Nanobody mutants against a TIGR02646 family protein

The target was a TIGR02646 family protein from Clostridiaceae.

Target sequence: MLKINKEQEPNFLLEYKKKYTPKSWTDYDKDNIRNKIKENILIEQEEYCPYCEKRIYDNNDGHIEHIMPRDKYPNKFQNYDNLLVSCNQKNSCGMYKKNKYDDDFINPVIDNPGDYFSYNIANGEIVPKSNDENSNKYIRASYTISILNLNCYELKEARKALIDILEVYRENYDEYDEYLQFFLDDGHNFPSLIKLYMQL

Starting nanobody, numbered sequentially along the chain: EVQLVESGGGVVQPGGSLRLSCAASGSGVTFYDGYWYRQAAGIERELIATIPRGGLAIYVDSVKGRFTISRDNSENTMYLQMNSLRAEDTGLYYCAAFPSTSTTFGVYWGQGTLVTVSS

The predicted pose of the binder on its target:
Amino acid sequence: MLKINKEQEPNFLLEYKKKYTPKSWTDYDKDNIRNKIKENILIEQEEYCPYCEKRIYDNNDGHIEHIMPRDKYPNKFQNYDNLLVSCNQKNSCGMYKKNKYDDDFINPVIDNPGDYFSYNIANGEIVPKSNDENSNKYIRASYTISILNLNCYELKEARKALIDILEVYRENYDEYDEYLQFFLDDGHNFPSLIKLYMQL
Amino acid sequence: EVQLVESGGGVVQPGGSLRLSCAASGSGVTFYDGYWYRQAAGIERELIATIPRGGLAIYVDSVKGRFTISRDNSENTMYLQMNSLRAEDTGLYYCAAFPSTSTTFGVYWGQGTLVTVSS
């Protein structure tokens, strides 16, 4: 999961709220507003899904995600800090999470996901960074992995494929951190996994 | 649906060359990461070469300097040029790819093409 530094609410969204006075998310149906919001948020996210770290190559490949779901938090339906763009993967991320939420959820806008998650390089699993199963950090990380389904088959296999590449670099190049920086600069999937390898 | 088809395998003498091809077909497919694996009889499949989307091509020591991985994104095709072939290069060669489609993260496998290096 990636930390997202939200910018100020964009002026076009402020003007939309003044012009139409929306009462629910279904009122976000005029002036191409959902696409404008999505485009602005994708720039803030450096075009990554904050949950699974897949690069979102096309605006149609993501959807506006309510971190705090609308059915539980109806008064937050248009709060800019509650909006992300998630990938369209059906078995993970926003599409799997739906309306699941509680205070154990690691919010990538409020929290720092780097303090909560690491990887098992043997199998491609995302895991809690804490070793203490009774700690708040472990409990929150485990909950978040579960409700986002971040260890579904597709994500584990994709992370394991990247691990296989990174292991070949590590085994065959003395200065492999410079080569791994090319992956980050090119916007390769799973930047936090690549960064983990740069620390080994 | 993504399908990978390998071709170019065959029988060759030691010191010879082969060029393997991996053609990707399916709606909206572009190679994201390209992989060549090799499986000798009774051995687990091993990664031998990869070409990441924006990174440099990578090789294991056993093929470095002899094999060259490349791709042609306009034809959705990846290649493995194998030179100075040795008897220990005999095996089933698989391509694998992570397709560029946004709705799936799966790794796709070809069916394999047989390379036999014998005198």

All structures and outcomes described here were computed predictions, and none was tested experimentally.

The first mutant, P52→L, altered a CDR2 proline that lay against target F183. Assessed against the target, it gave a large predicted gain in affinity over the start and became the reference, the best design so far. The pose shifted, and L52 reached target F182 and D186 as well as F183. The longer hydrophobic side chain probably covered this aromatic patch better.

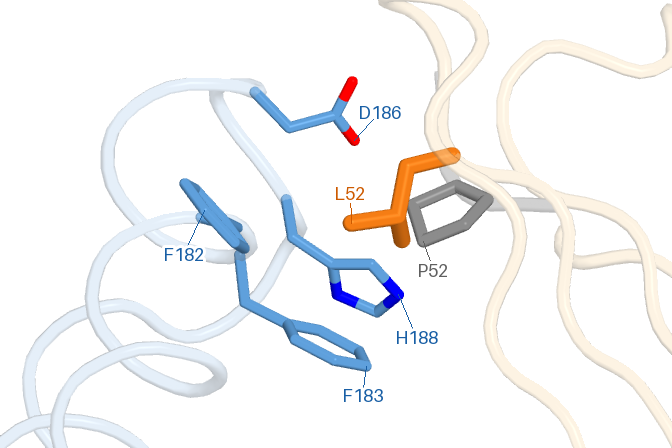
P52→L near target F182, F183, D186 and H188, with the old binder overlaid on the new pose, the old side chain gray, the new one orange and target residues blue. Only one of the repeated predictions is pictured each time, with dashes for its possible hydrogen bonds; a bond that most other predictions lack is treated as absent in the text.

Y32→E replaced a CDR1 tyrosine resting on target Y57. Compared with the reference, it ranked lower for predicted binding and was dropped. The glutamate only grazed Y57, suggesting that ring packing had been lost without compensation.

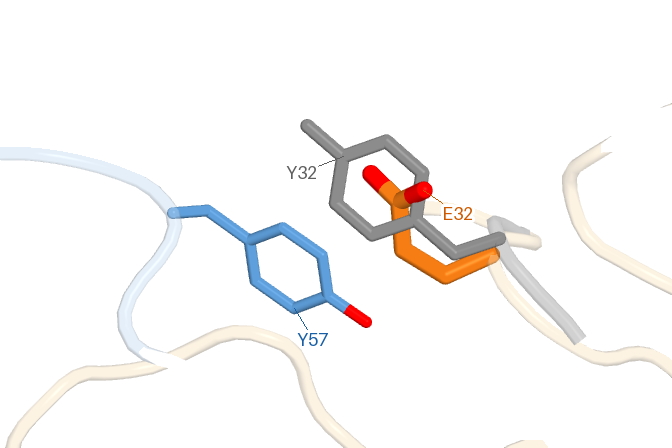
Y32→E beside target Y57.

Y32→E/G34→M/A57→K/P99→G combined the same replacement with edits at three binder positions that lacked stable target contacts. This mutant was predicted to bind far better and became the reference. In a shifted pose, E32 formed a salt bridge with target K54 and hydrogen bonds with target Y57 and N189. Binder M34 and G99 made no lasting contact, and K57 only brushed target Y173. Since Y32→E alone had ranked lower, the accompanying edits may have repositioned the loops to suit the carboxylate, although their individual roles were unresolved.

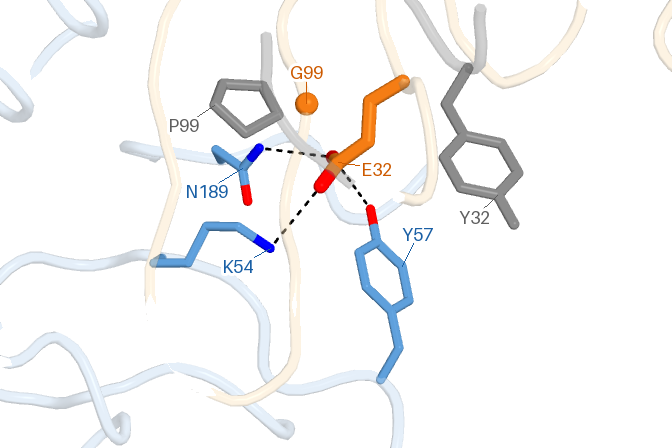
Y32→E and P99→G with target K54, Y57 and N189, the old binder overlaid on the new pose.

E32→Y/T50→I/Y59→V/V107→P changed that glutamate together with T50, which lay on target I165, Y59, whose backbone bonded to target Y173, and V107, which lay on target E157. In the modelled complex, the combination was strongly affinity-reducing. Y32 retained only packing on target Y57, and V59 lost the backbone bond, while I50 and P107 kept their partners. The missing polar contacts offered one explanation, but proline might also have strained CDR3.

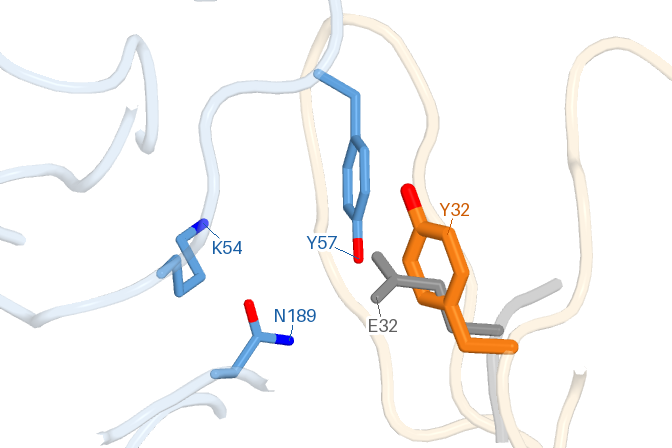
E32→Y with target K54, Y57 and N189.

T104→A removed a CDR3 hydroxyl at a position hydrogen-bonded to target Q89. The edit left predicted affinity about as it was and was not retained. Alanine scarcely reached Q89, so the bond appeared to contribute little.

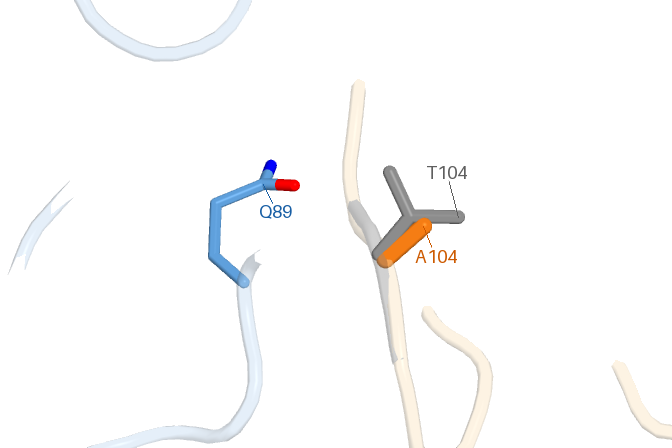
T104→A beside target Q89.

E32→Y/V107→N replaced the glutamate bonded to target K54, Y57 and N189 and the valine against target E157. Were the binder to take on these edits, the expected result would be a large loss of binding. The pose moved, Y32 made none of the polar bonds, N107 only skimmed target E157 and A161, and binder Y37 lost target D164. Either edit could have been responsible.

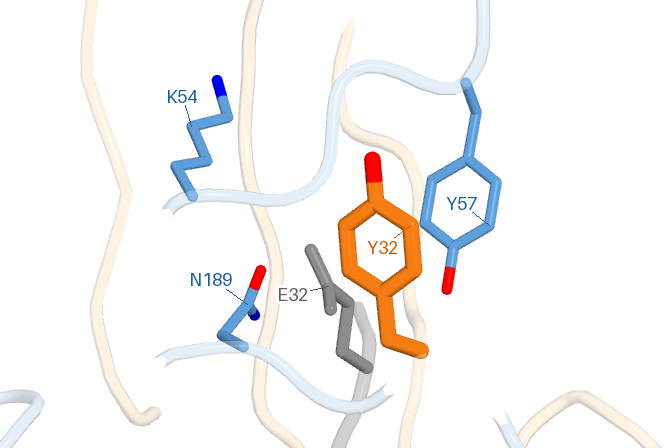
E32→Y near target K54, Y57 and N189.

F105→L altered a CDR3 ring nestled among target C52, K54, Q89 and L155. Evaluated against the target, it showed essentially no change in predicted affinity, and the reference stood. Leucine contacted target K54, Q89, E154 and L155 and bonded to Q89 through its backbone. An aliphatic side chain could apparently stand in for the ring.

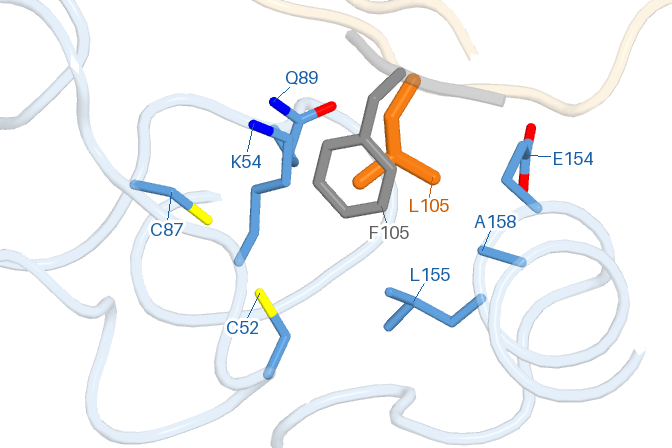
F105→L among target C52, K54, C87, Q89, E154, L155 and A158.

S100→Q/G106→R enlarged two CDR3 residues, a serine in marginal contact with target K54 and a glycine with no consistent partner. Benchmarked against the reference, the mutant ranked higher for predicted binding and replaced it. Q100 hydrogen-bonded to target K54 and D61, while R106 lay against target E154. The longer polar side chains probably bridged gaps to these charged residues, but neither edit was tested alone.

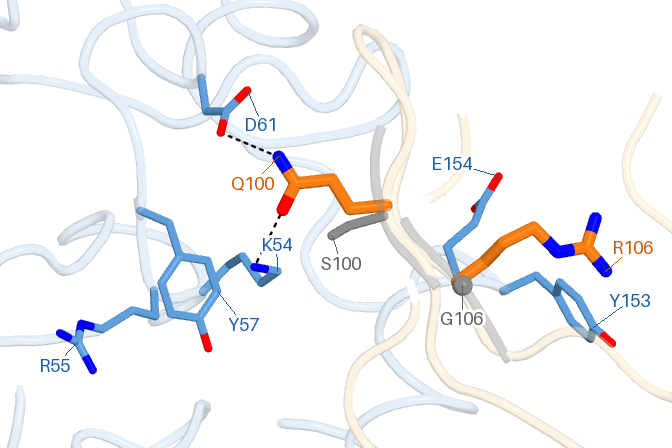
S100→Q/G106→R with target K54, R55, Y57, D61, Y153 and E154.

F105→P replaced the phenylalanine, which now contacted target C52, K54, C87, Q89 and L155 and made a backbone hydrogen bond to Q89. The mutant was predicted to bind far worse and was discarded. Proline kept only packing against K54 and Q89, and binder E32 lost its salt bridge. Unlike leucine, proline has little reach and no backbone NH, which likely left the site poorly filled and the loop less well anchored.

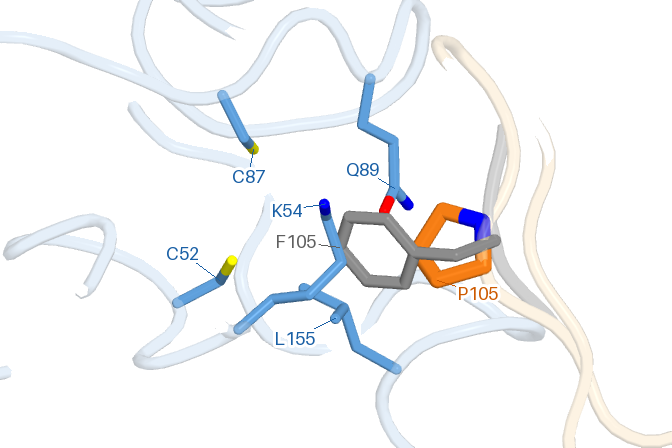
F105→P among target C52, K54, C87, Q89 and L155.

I58→P changed a CDR2 residue lying across target V168, Y169 and Y173. In the computed complex, the edit was roughly affinity-neutral, so I58 stayed. Proline lost V168 but held both tyrosines, and binder L52 gained contact with target I165, perhaps preserving enough hydrophobic burial.

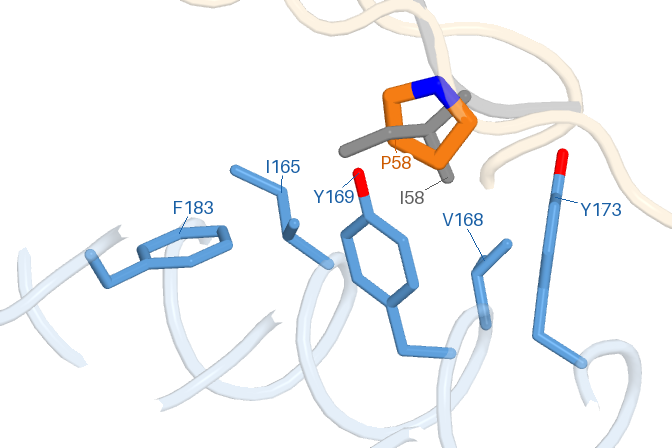
I58→P with target I165, V168, Y169, Y173 and F183.

I58→Y/V107→Y put aromatic rings in place of that isoleucine and the valine beside target E157. The pair greatly weakened predicted affinity. Y58 added a hydrogen bond to target N172 and Y107 reached target A161, but binder Y35 lost A161 and E32 lost its bonds to target K54 and N189. The added bulk seemed to win local contacts at the expense of established ones.

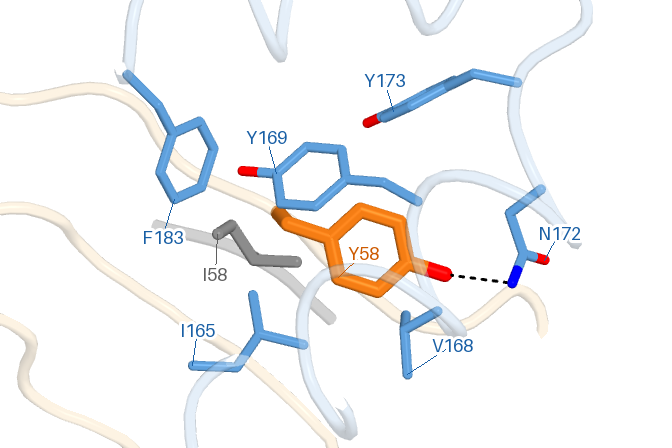
I58→Y with target I165, V168, Y169, N172, Y173 and F183.

L52→S exchanged the leucine on target F183 for a small polar residue. Adopting it would, by prediction, bring a large loss of binding. Serine hardly met target F183 or D186, and the contacts of binder E32 with target K54 and binder Y35 with target A161 disappeared. As with the starting proline, the side chain was probably too small to cover the aromatic patch.

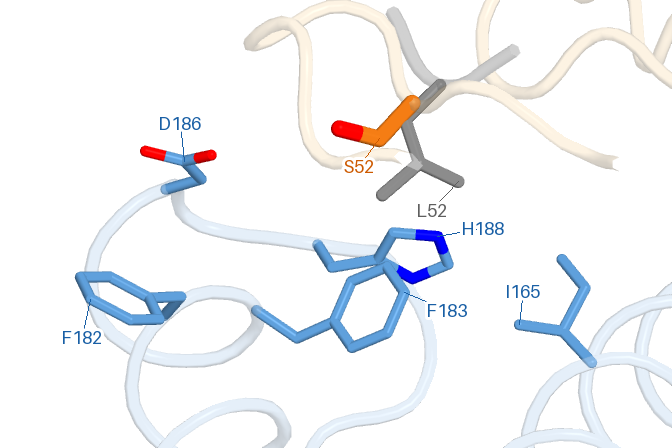
L52→S with target I165, F182, F183, D186 and H188.

F98→L/T104→Y/F105→W/R106→G altered CDR3, where F98 touched target K54 and A158, T104 bonded to target Q89, F105 occupied the site by target C52 and L155, and R106 met target E154. Against the target, the mutant gave no appreciable change in predicted affinity and was not kept. L98 and G106 made little contact, whereas Y104 took up E154 and W105 extended to target A158, N189 and F190. The larger rings may have offset the losses, which included the salt bridge from binder E32.

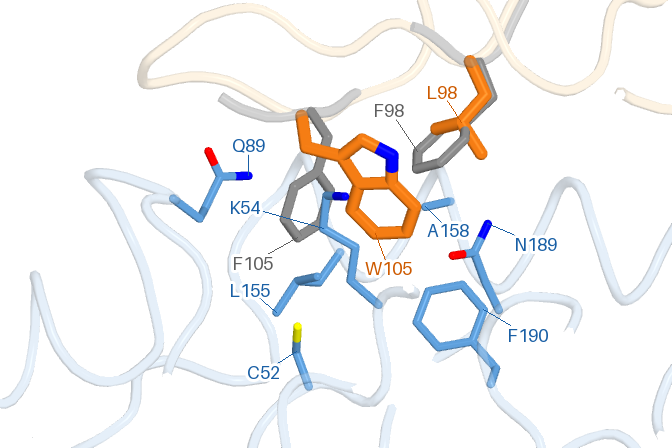
F105→W and F98→L with target C52, K54, Q89, L155, A158, N189 and F190.

K57→V/T104→V replaced a lysine at the edge of target Y173 and the threonine bonded to target Q89. It ranked about level with the reference for predicted binding and was set aside. V57 remained peripheral and V104 leaned on target K90, suggesting that neither former side chain was essential.

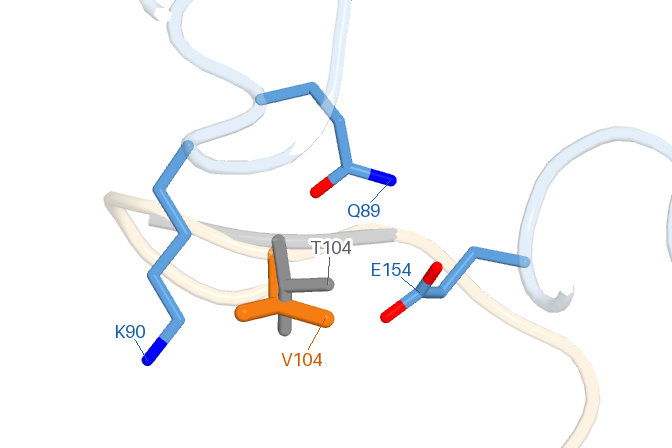
T104→V with target Q89, K90 and E154.

V107→R introduced a positive charge where valine rested on target E157. The mutant was predicted to bind much more weakly and was dropped. Arginine did form a salt bridge with E157, but binder E32, Y35 and Y37 lost interactions with target K54, A161 and D164, respectively. Accommodating the long side chain apparently cost more than the charge pair supplied.

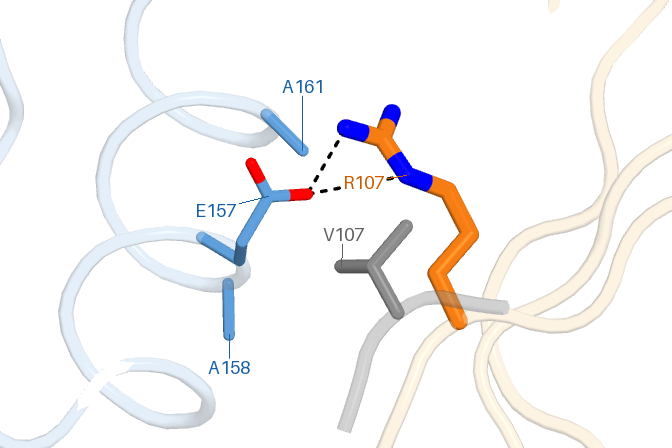
V107→R with target E157, A158 and A161.

Y35→I/K57→F/Y59→S/F105→L changed the tyrosine on target A161 and I165, two CDR2 residues near target Y173, and the ring by target C52 and L155. For the modelled complex, this was a strongly affinity-reducing change. I35 lost A161, F57 made little contact, S59 lost the backbone bond to Y173, and L105 moved toward target N189 and F190. Because F105→L alone had been neutral in an earlier reference, the other edits were the likelier cause.

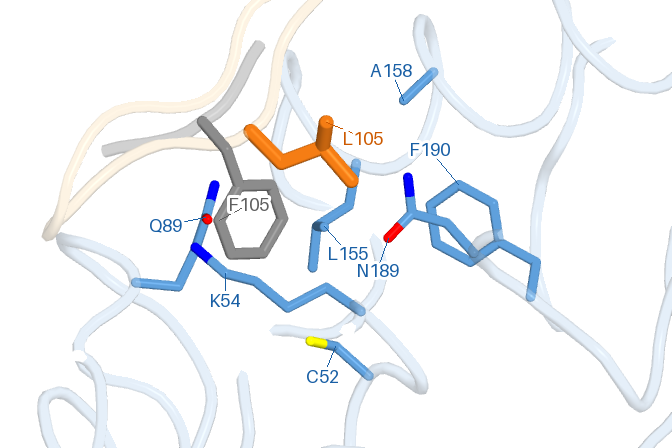
F105→L with target C52, K54, Q89, L155, A158, N189 and F190.

The best design overall carried Y32→E/G34→M/P52→L/A57→K/P99→G/S100→Q/G106→R. It ranked far above the start for predicted binding, and its interface was modelled with confidence.

Final sequence: EVQLVESGGGVVQPGGSLRLSCAASGSGVTFEDMYWYRQAAGIERELIATILRGGLKIYVDSVKGRFTISRDNSENTMYLQMNSLRAEDTGLYYCAAFGQTSTTFRVYWGQGTLVTVSS

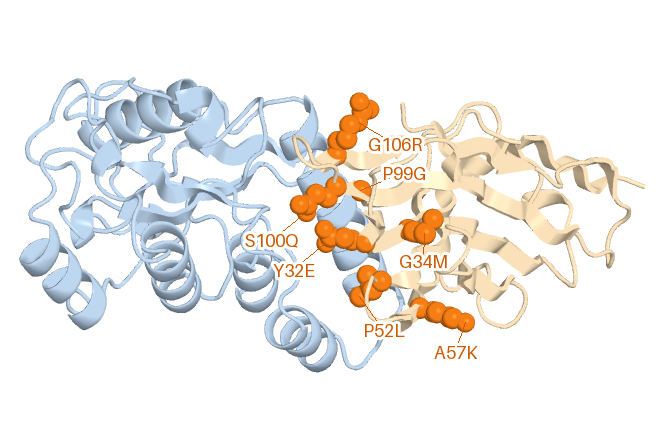
The final complex, with the target pale blue, the binder pale orange and side chains differing from the start as orange spheres.

Taken together, the predictions favored leucine at binder position 52 against target F183, and a sizeable hydrophobic residue such as phenylalanine or leucine at 105, between target K54, Q89 and L155. Around target K54 they favored the polar binder residues E32 and Q100, although E32 helped only alongside M34, K57 and G99, and Q100 was introduced with R106. They also favored keeping binder Y35 and Y37 against the target helix bearing A161, D164 and I165, with a compact valine at 107 nearby, since every mutant that replaced it ranked far lower. Binder positions 57 and 104 tolerated change, and 58 accepted proline. The predictions argued against serine at 52, proline at 105, and bulky replacements such as R107 that gained a local interaction while disturbing the CDR1 contacts.